# A nanobody against a DUF4180 protein, swap by swap

The starting design was a nanobody (VHH) that laid its CDR loops and part of its framework across helices and a neighbouring loop of the target, a DUF4180 domain-containing protein from Actinomycetes. All structures here were predicted, and every binding outcome was computed from them rather than measured.

Target sequence: MPDVIEDRAGVPVLVCDPAGPQVTTVQNALDLIGTAFLGAEVVAVPTSRLDERFFSLDTRFAGEIMQKFVNYHLRLAVVGDITPHLAASPALRALVHESNSANHVWFLPDLDALDDRLRKTT

Starting nanobody: QVQLVESGGGMVQPGGSLRLSCAASGFTFYDAYTSWVRRAPGKGPEWVSTISPGSDTINYADSVKGRFTISRDNAKNTLYLQMNSLKPEDTALYYCAALDESEFASHWGQGTQVTVSS

This is the structural model for those sequences.
């Protein structure tokens, strides 16, 4: 099942298939950005496609990925349960809090939460 | 100098077909995600289709699925849009666009006019 562009709350969103390829390199993220090119405003990446490096902030991987989305004027929604990562990392808790207070990258529990967020920012 | 030059537009009756071309130069076309976008009179831009550099990922707007086919020839640095079963609502200025990852930028053509009317 490929990743699919769907209308969610009036916003075209690239909804990434939870069973799709892992995002383990910057190029993997650039491929998602390219797939969304001009067709979507938001890319929703399920946590099942992200590995421990993304949530381990000393690797700088999350920062690199997030910056790419910002540079290409695409919003990124990380969708799923990240409670174990939050429990283990005060730095990640701070990042998630700050990111969710802005309009570029969001960490959300599910797609319904994304819909709610899009209604508030649209 | 980066250039994207569209051609192949024109006037056609409903039910007709047209094939648009977009000739690219001045950037690495074979690495670029490329798209068609259209702008109808009095409306904002509407995304039509995007194709990956290797043609292995293709997406269409719902309004054109089954009628339009995007393709590319990397040896010729050319993007195509085959438009079949054209309707009056397909009347628009059609632009090609390319995502240039090396410049963190997108490039746009000047557009080619498609007019579908009786």
């Amino acid at each position: 099942m490929p990743d699919v562009i769907e209308d969610r709350a009036g916003v075209p969103v690239l909804v990434c298939d939870p069973a799709g390829p892992q995002v383990t390199t910057v190029q993997n993220a650039l491929d998602l950005i390219g797939t969304a090119f001009l067709g979507a405003e938001v890319v929703a990446v399920p946590t099942s496609r992200l590995d421990e490096r993304f949530f381990s902030l000393d690797t700088r991987f999350a920062g690199e990925i997030m910056q790419k989305f910002v540079n290409y004027h695409l919003r990124l929604a990380v969708v799923g349960d990240i409670t174990p990562h939050l429990a283990a990392s005060p730095a990640l808790r701070a990042l998630v809090h700050e990111s969710n207070s802005a309009n570029h990258v969001w960490f959300l529990p599910d797609l319904d939460a994304l819909d709610d967020r899009l209604r508030k920012t649209t | 100098q980066v250039q994207l030059v569209e051609s192949g537009g024109g006037m056609v009756q409903p039910g007709g077909s047209l094939r648009l071309s977009c000739a690219a130069s001045g950037f690495t076309f074979y690495d670029a995600y490329t798209s068609w976008v259209r702008r109808a009179p009095g409306k904002g831009p509407e995304w039509v289709s995007t194709i990956s550099p290797g043609s292995d990922t293709i997406n269409y707007a719902d309004s054109v699925k089954g009628r339009f086919t995007i393709s590319r020839d990397n040896a010729k640095n050319t993007l195509y849009l085959q438009m079949n079963s054209l309707k009056p609502e397909d009347t628009a200025l059609y632009y090609c666009a390319a995502l240039d990852e090396s410049e963190f930028a997108s490039h746009w053509g000047q557009g080619t006019q498609v007019t579908v009317s009786s």

Numbering runs sequentially along each chain, not by an antibody scheme. The target's Phe37 was the hub: the nanobody's Ser35, Ala97, Leu99 and Ser106 surrounded it, and Thr50 hydrogen-bonded to its backbone. Framework residues Val37, Trp47 and Trp108 covered the target's Leu38, while the nanobody's Tyr33, Glu101 and Phe104 lay against the helices.

Each mutant was made from, and compared with, the best design so far, called the working design.

## CDR3 facing the target's Phe37 and Tyr72

Phe104Glu replaced a CDR3 ring that rested on the target's Lys68, Asn71 and Tyr72. Per the model, binding moved downward, and Phe104 stayed. The mutant could not be placed reliably; lost aromatic packing may have been costly in this background.

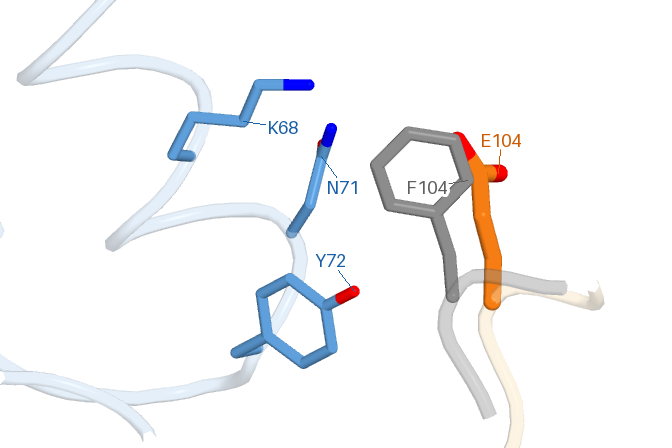
Phe104Glu overlaid on the earlier pose, with the old side chain gray, the new one orange and target residues Lys68, Asn71 and Tyr72 blue. Each close-up shows one of several predicted models, with close polar atoms joined by dashes; the description keeps to bonds found in a majority of the models.

Leu99Glu changed a leucine spanning the target's Phe37 and Tyr72. The predicted outcome was a large loss of binding. No dependable pose emerged, probably because a carboxylate between two rings gives up water without gaining a countercharge.

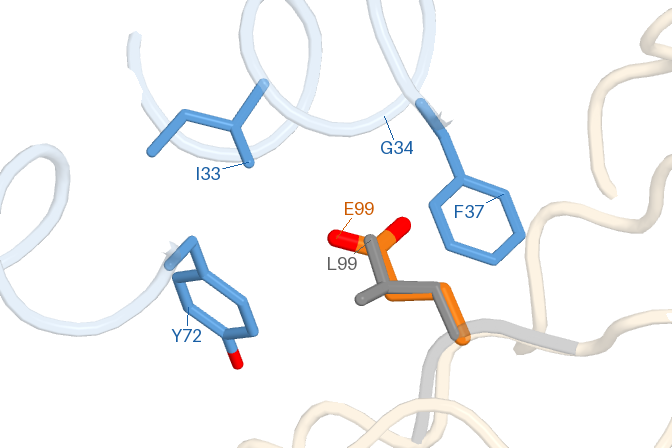
Leu99Glu on the earlier pose, with target Ile33, Gly34, Phe37 and Tyr72.

Ala98Tyr enlarged a residue that only grazed the target's Phe37. The computed verdict was severe impairment of binding. So faint a contact explains little, and the mutant's placement was uncertain, but tyrosine may have crowded the base of CDR3.

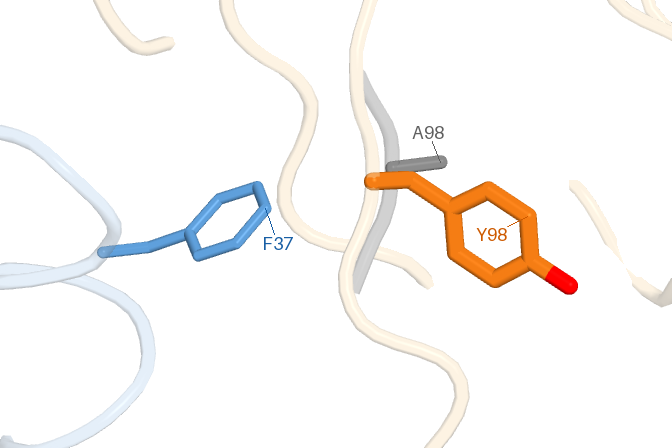
Ala98Tyr on the earlier pose, with target Phe37.

## CDR2 at the rim

Asn59Arg lengthened a side chain that brushed the target's Asp3 and Thr35. The mutant was predicted to lose affinity. It had no convincing pose, so any attraction to Asp3 was perhaps outweighed by arginine's bulk.

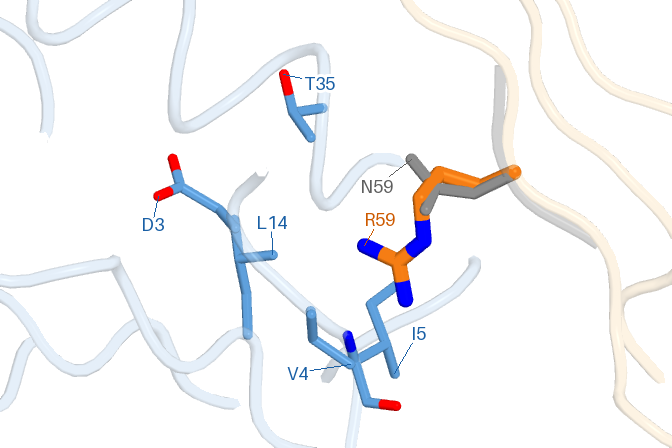
Asn59Arg on the earlier pose, with target Asp3, Ile5 and Thr35.

## The pocket around the target's Phe37

Ala97Arg put a long, charged side chain where a methyl group had met the target's Phe37. Binding, as modelled, deteriorated sharply. The complex was left poorly defined, and the pocket likely had neither room for arginine nor a partner for its charge.

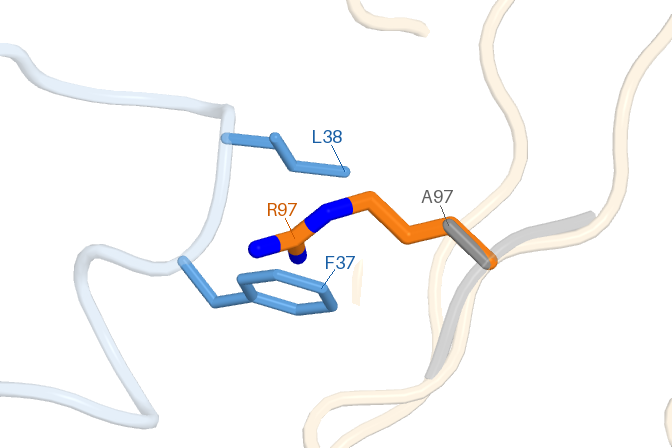
Ala97Arg on the earlier pose, with target Phe37 and Leu38.

Ser106Ile exchanged a small polar CDR3 residue, also touching the target's Phe37, for a branched hydrocarbon. For predicted binding, the swap was beneficial, and it entered the working design. Ile106 met the same ring, presumably offering it more nonpolar surface.

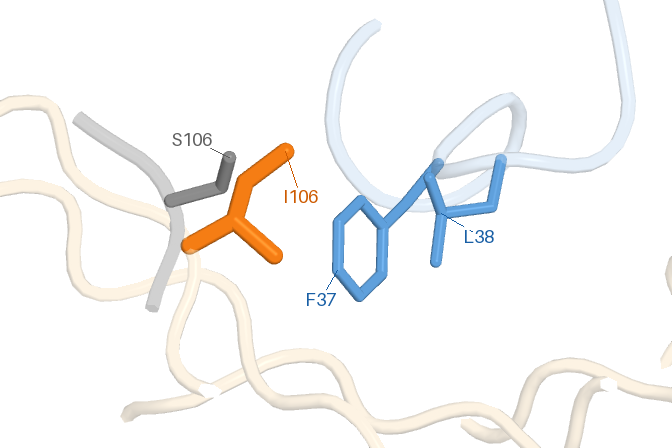
Ser106Ile, with target Phe37 and Leu38.

## The CDR1 and CDR2 side

Tyr33Phe removed the hydroxyl from a CDR1 ring that lay on the target's Asp31, Gly34 and Thr35 and, in the working design, hydrogen-bonded to the Asp31 backbone. Modelled binding moved neither up nor down appreciably, so tyrosine stayed. Phenylalanine kept the packing without the hydrogen bond, suggesting that the ring did most of the work.

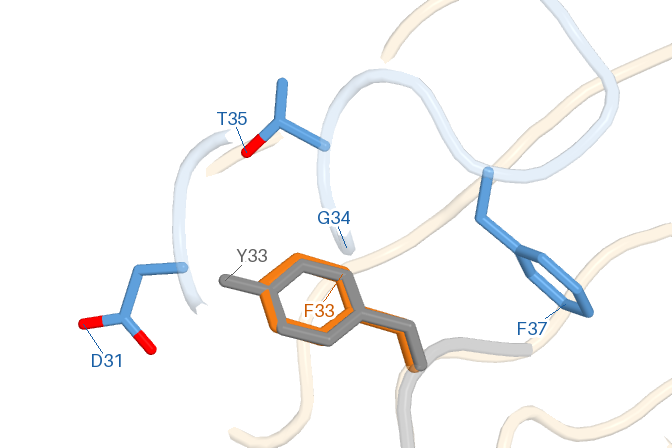
Tyr33Phe, with target Asp31, Gly34, Thr35 and Phe37.

Ser35Asn enlarged a CDR1 residue sitting against the target's Phe37. The computed outcome was a heavy loss of binding. With no trustworthy pose, one can only infer that the amide was too large or too polar beside that ring.

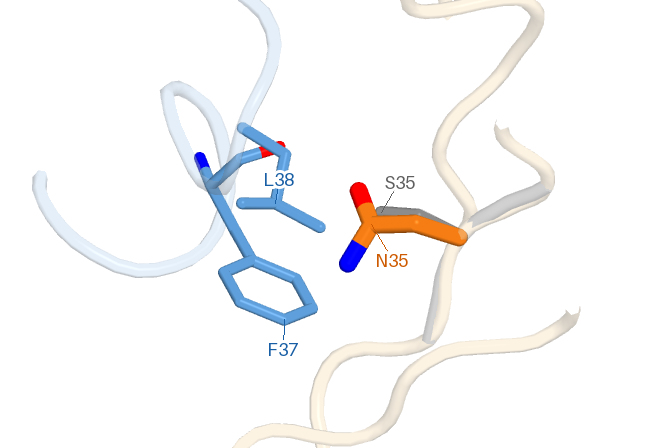
Ser35Asn on the earlier pose, with target Phe37 and Leu38.

Asn59His altered the CDR2 asparagine, which by now leaned on the target's Ile5. The model's verdict was strongly impaired binding, with no settled arrangement. Since arginine had also hurt, this position may have had little room for larger side chains.

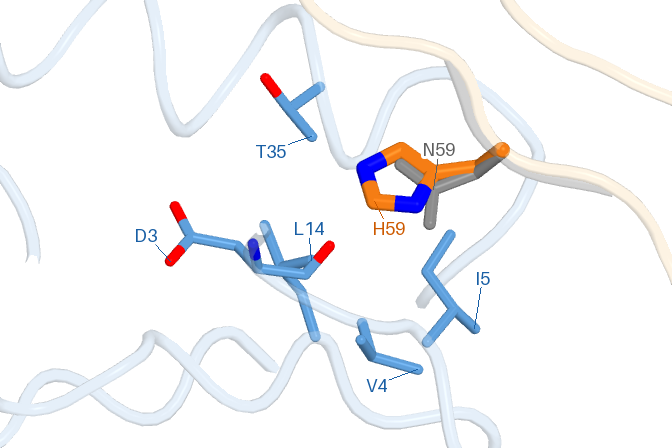
Asn59His on the earlier pose, with target Asp3, Ile5 and Thr35.

Tyr33Asp put a short acid in place of the ring covering the target's Asp31, Gly34 and Thr35. The mutant was expected to lose much of its affinity. Its position on the target was unclear; it probably sacrificed packing while bringing negative charge near Asp31.

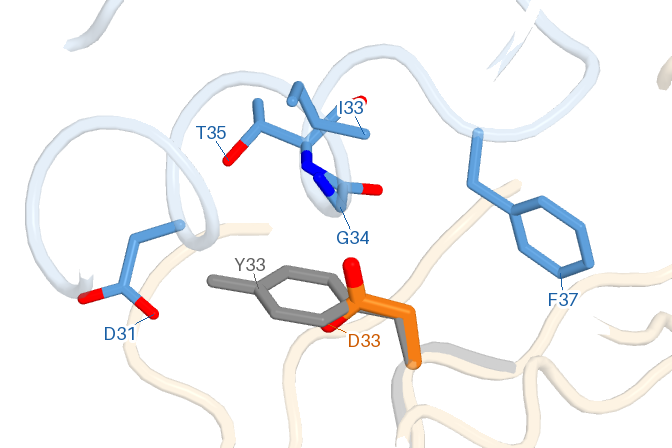
Tyr33Asp on the earlier pose, with target Asp31, Gly34 and Thr35.

Tyr33Lys offered a positive charge to that same patch. Predicted binding deteriorated steeply, again without a reliable pose. With both charges failing and phenylalanine tolerated, losing the flat ring was the likelier common cause. Glycine leaves a helix backbone exposed, and a ring can lie snugly there.

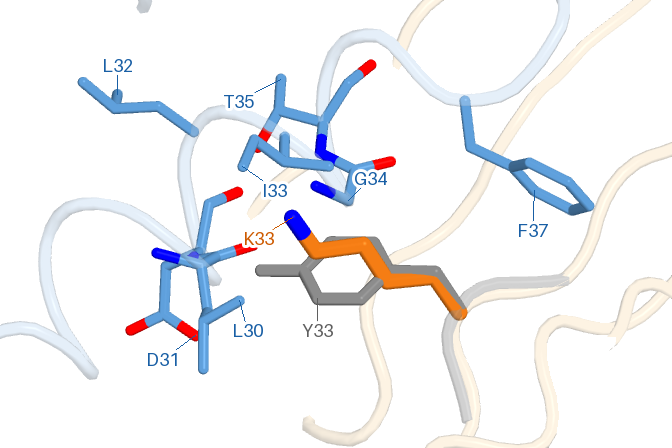
Tyr33Lys on the earlier pose, with target Asp31, Gly34 and Thr35.

## CDR3 and CDR1 along the helices

Phe104Glu was next made in the design carrying Ile106, where Phe104 touched only the target's Tyr72. For computed binding it was highly beneficial, and it was carried forward. Glu104 kept contact with Tyr72 and formed a salt bridge with the target's Lys68. The two backgrounds differed only at position 106, so Ile106 may have seated CDR3 in a way that made the ring dispensable and let the charges pair.

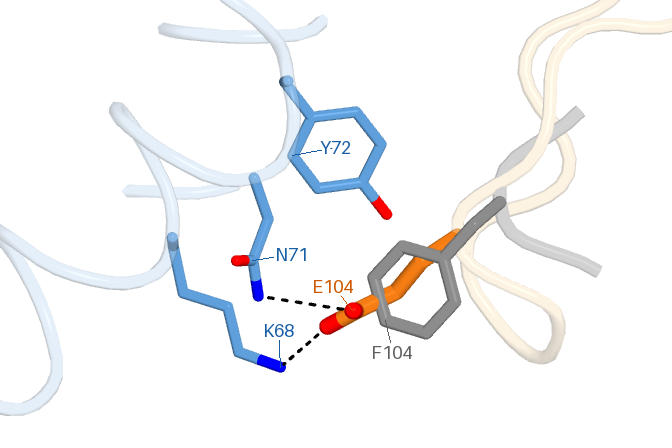
Phe104Glu, with target Lys68, Asn71 and Tyr72.

Tyr33Asp was repeated in this working design, whose tyrosine still covered the target's Asp31, Gly34 and Thr35 and bonded to the Asp31 backbone. Per the model, binding fell a long way. No clear pose formed, so the gain in CDR3 apparently could not compensate for the missing ring.

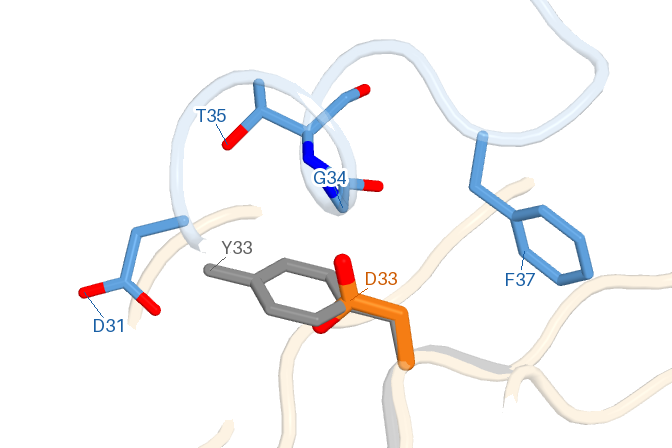
Tyr33Asp on the earlier pose, with target Asp31, Gly34, Thr35 and Phe37.

Ala32Phe added bulk at a CDR1 position with no consistent target contact. The predicted outcome was a loss of binding. Phenylalanine found no lasting partner either, so contacts do not explain the result, though it may have distorted the loop carrying the nanobody's Tyr33.

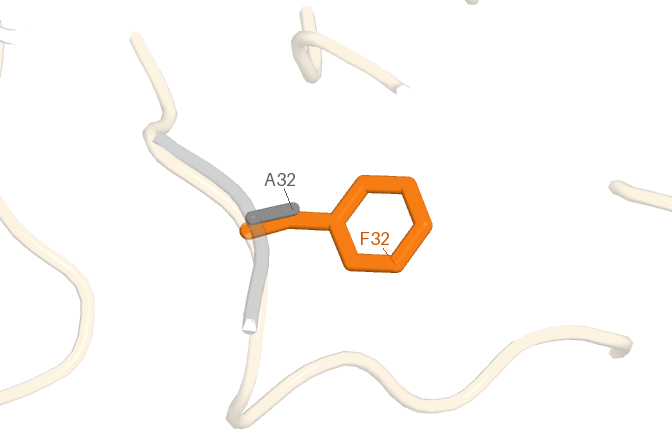
Ala32Phe, with no target residue near enough to be drawn.

Glu101Phe replaced a CDR3 acid that now hydrogen-bonded to the target's Gln27 and sat near its like-charged Asp31. The computed verdict was improved binding, and the swap was kept. Phe101 nestled against the target's Leu30, Ile33 and Tyr72. Elsewhere, the nanobody's Tyr33 gained a hydrogen bond to target Asp31, while Glu104 lost its packing against target Tyr72. Covering a hydrophobic patch and relieving repulsion could both have contributed.

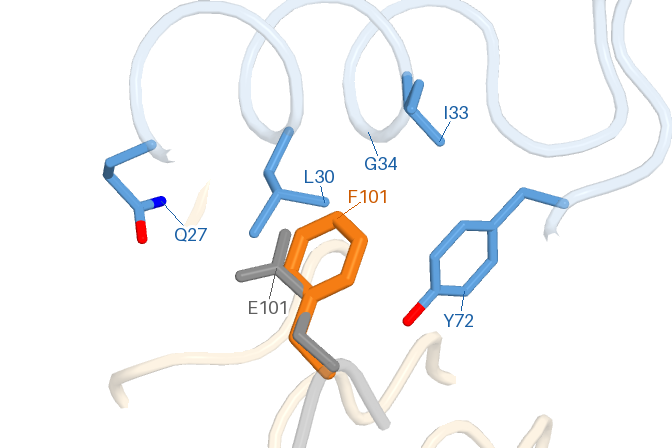
Glu101Phe, with target Gln27, Leu30, Ile33 and Tyr72.

## The CDR3 wall of the pocket

Ile106Val trimmed one carbon from a side chain touching the target's Phe37. The mutant was predicted to keep about the same affinity, and isoleucine stayed. Valine still reached the ring, suggesting that either branched hydrocarbon sufficed.

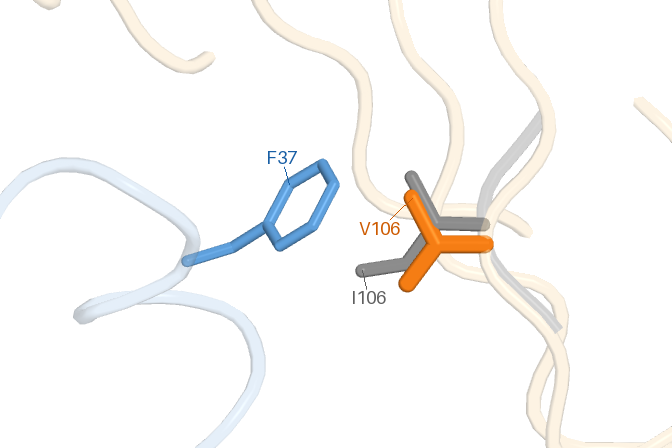
Ile106Val, with target Phe37.

## The whole interface

The best design overall was Glu101Phe + Phe104Glu + Ser106Ile. It was predicted to bind far better than the start, with a confidently modelled interface.

Final nanobody: QVQLVESGGGMVQPGGSLRLSCAASGFTFYDAYTSWVRRAPGKGPEWVSTISPGSDTINYADSVKGRFTISRDNAKNTLYLQMNSLKPEDTALYYCAALDFSEEAIHWGQGTQVTVSS

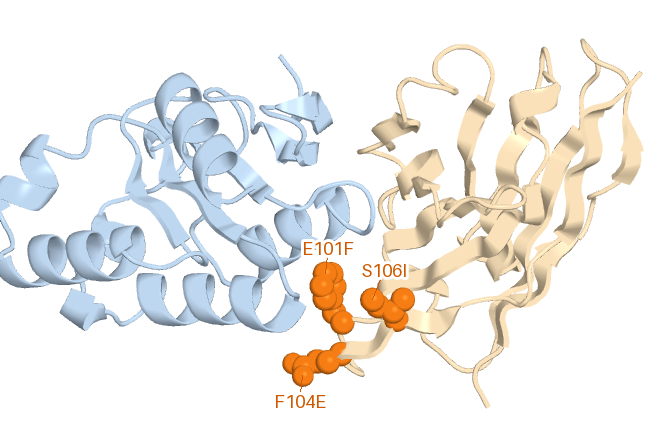
The final complex, with the target pale blue, the nanobody pale orange and the side chains that differ from the start as orange spheres.

The predictions favor a close, largely nonpolar pocket around the target's Phe37: small residues at nanobody positions 35 and 97, leucine at 99, and isoleucine or valine at 106. They also favor aromatic rings on the helices, with tyrosine or phenylalanine at nanobody position 33 and phenylalanine at 101. Glutamate at 104 helped only with Ile106 present, and its salt bridge was not among the final design's steady contacts, so its role is less certain. The nanobody's Trp47, Thr50 and Trp108 contacted the target's loop in both the starting and final designs but were never varied.

The predictions argue against charge at nanobody positions 33, 97 and 99, and against added bulk at 32, 35, 59 and 98.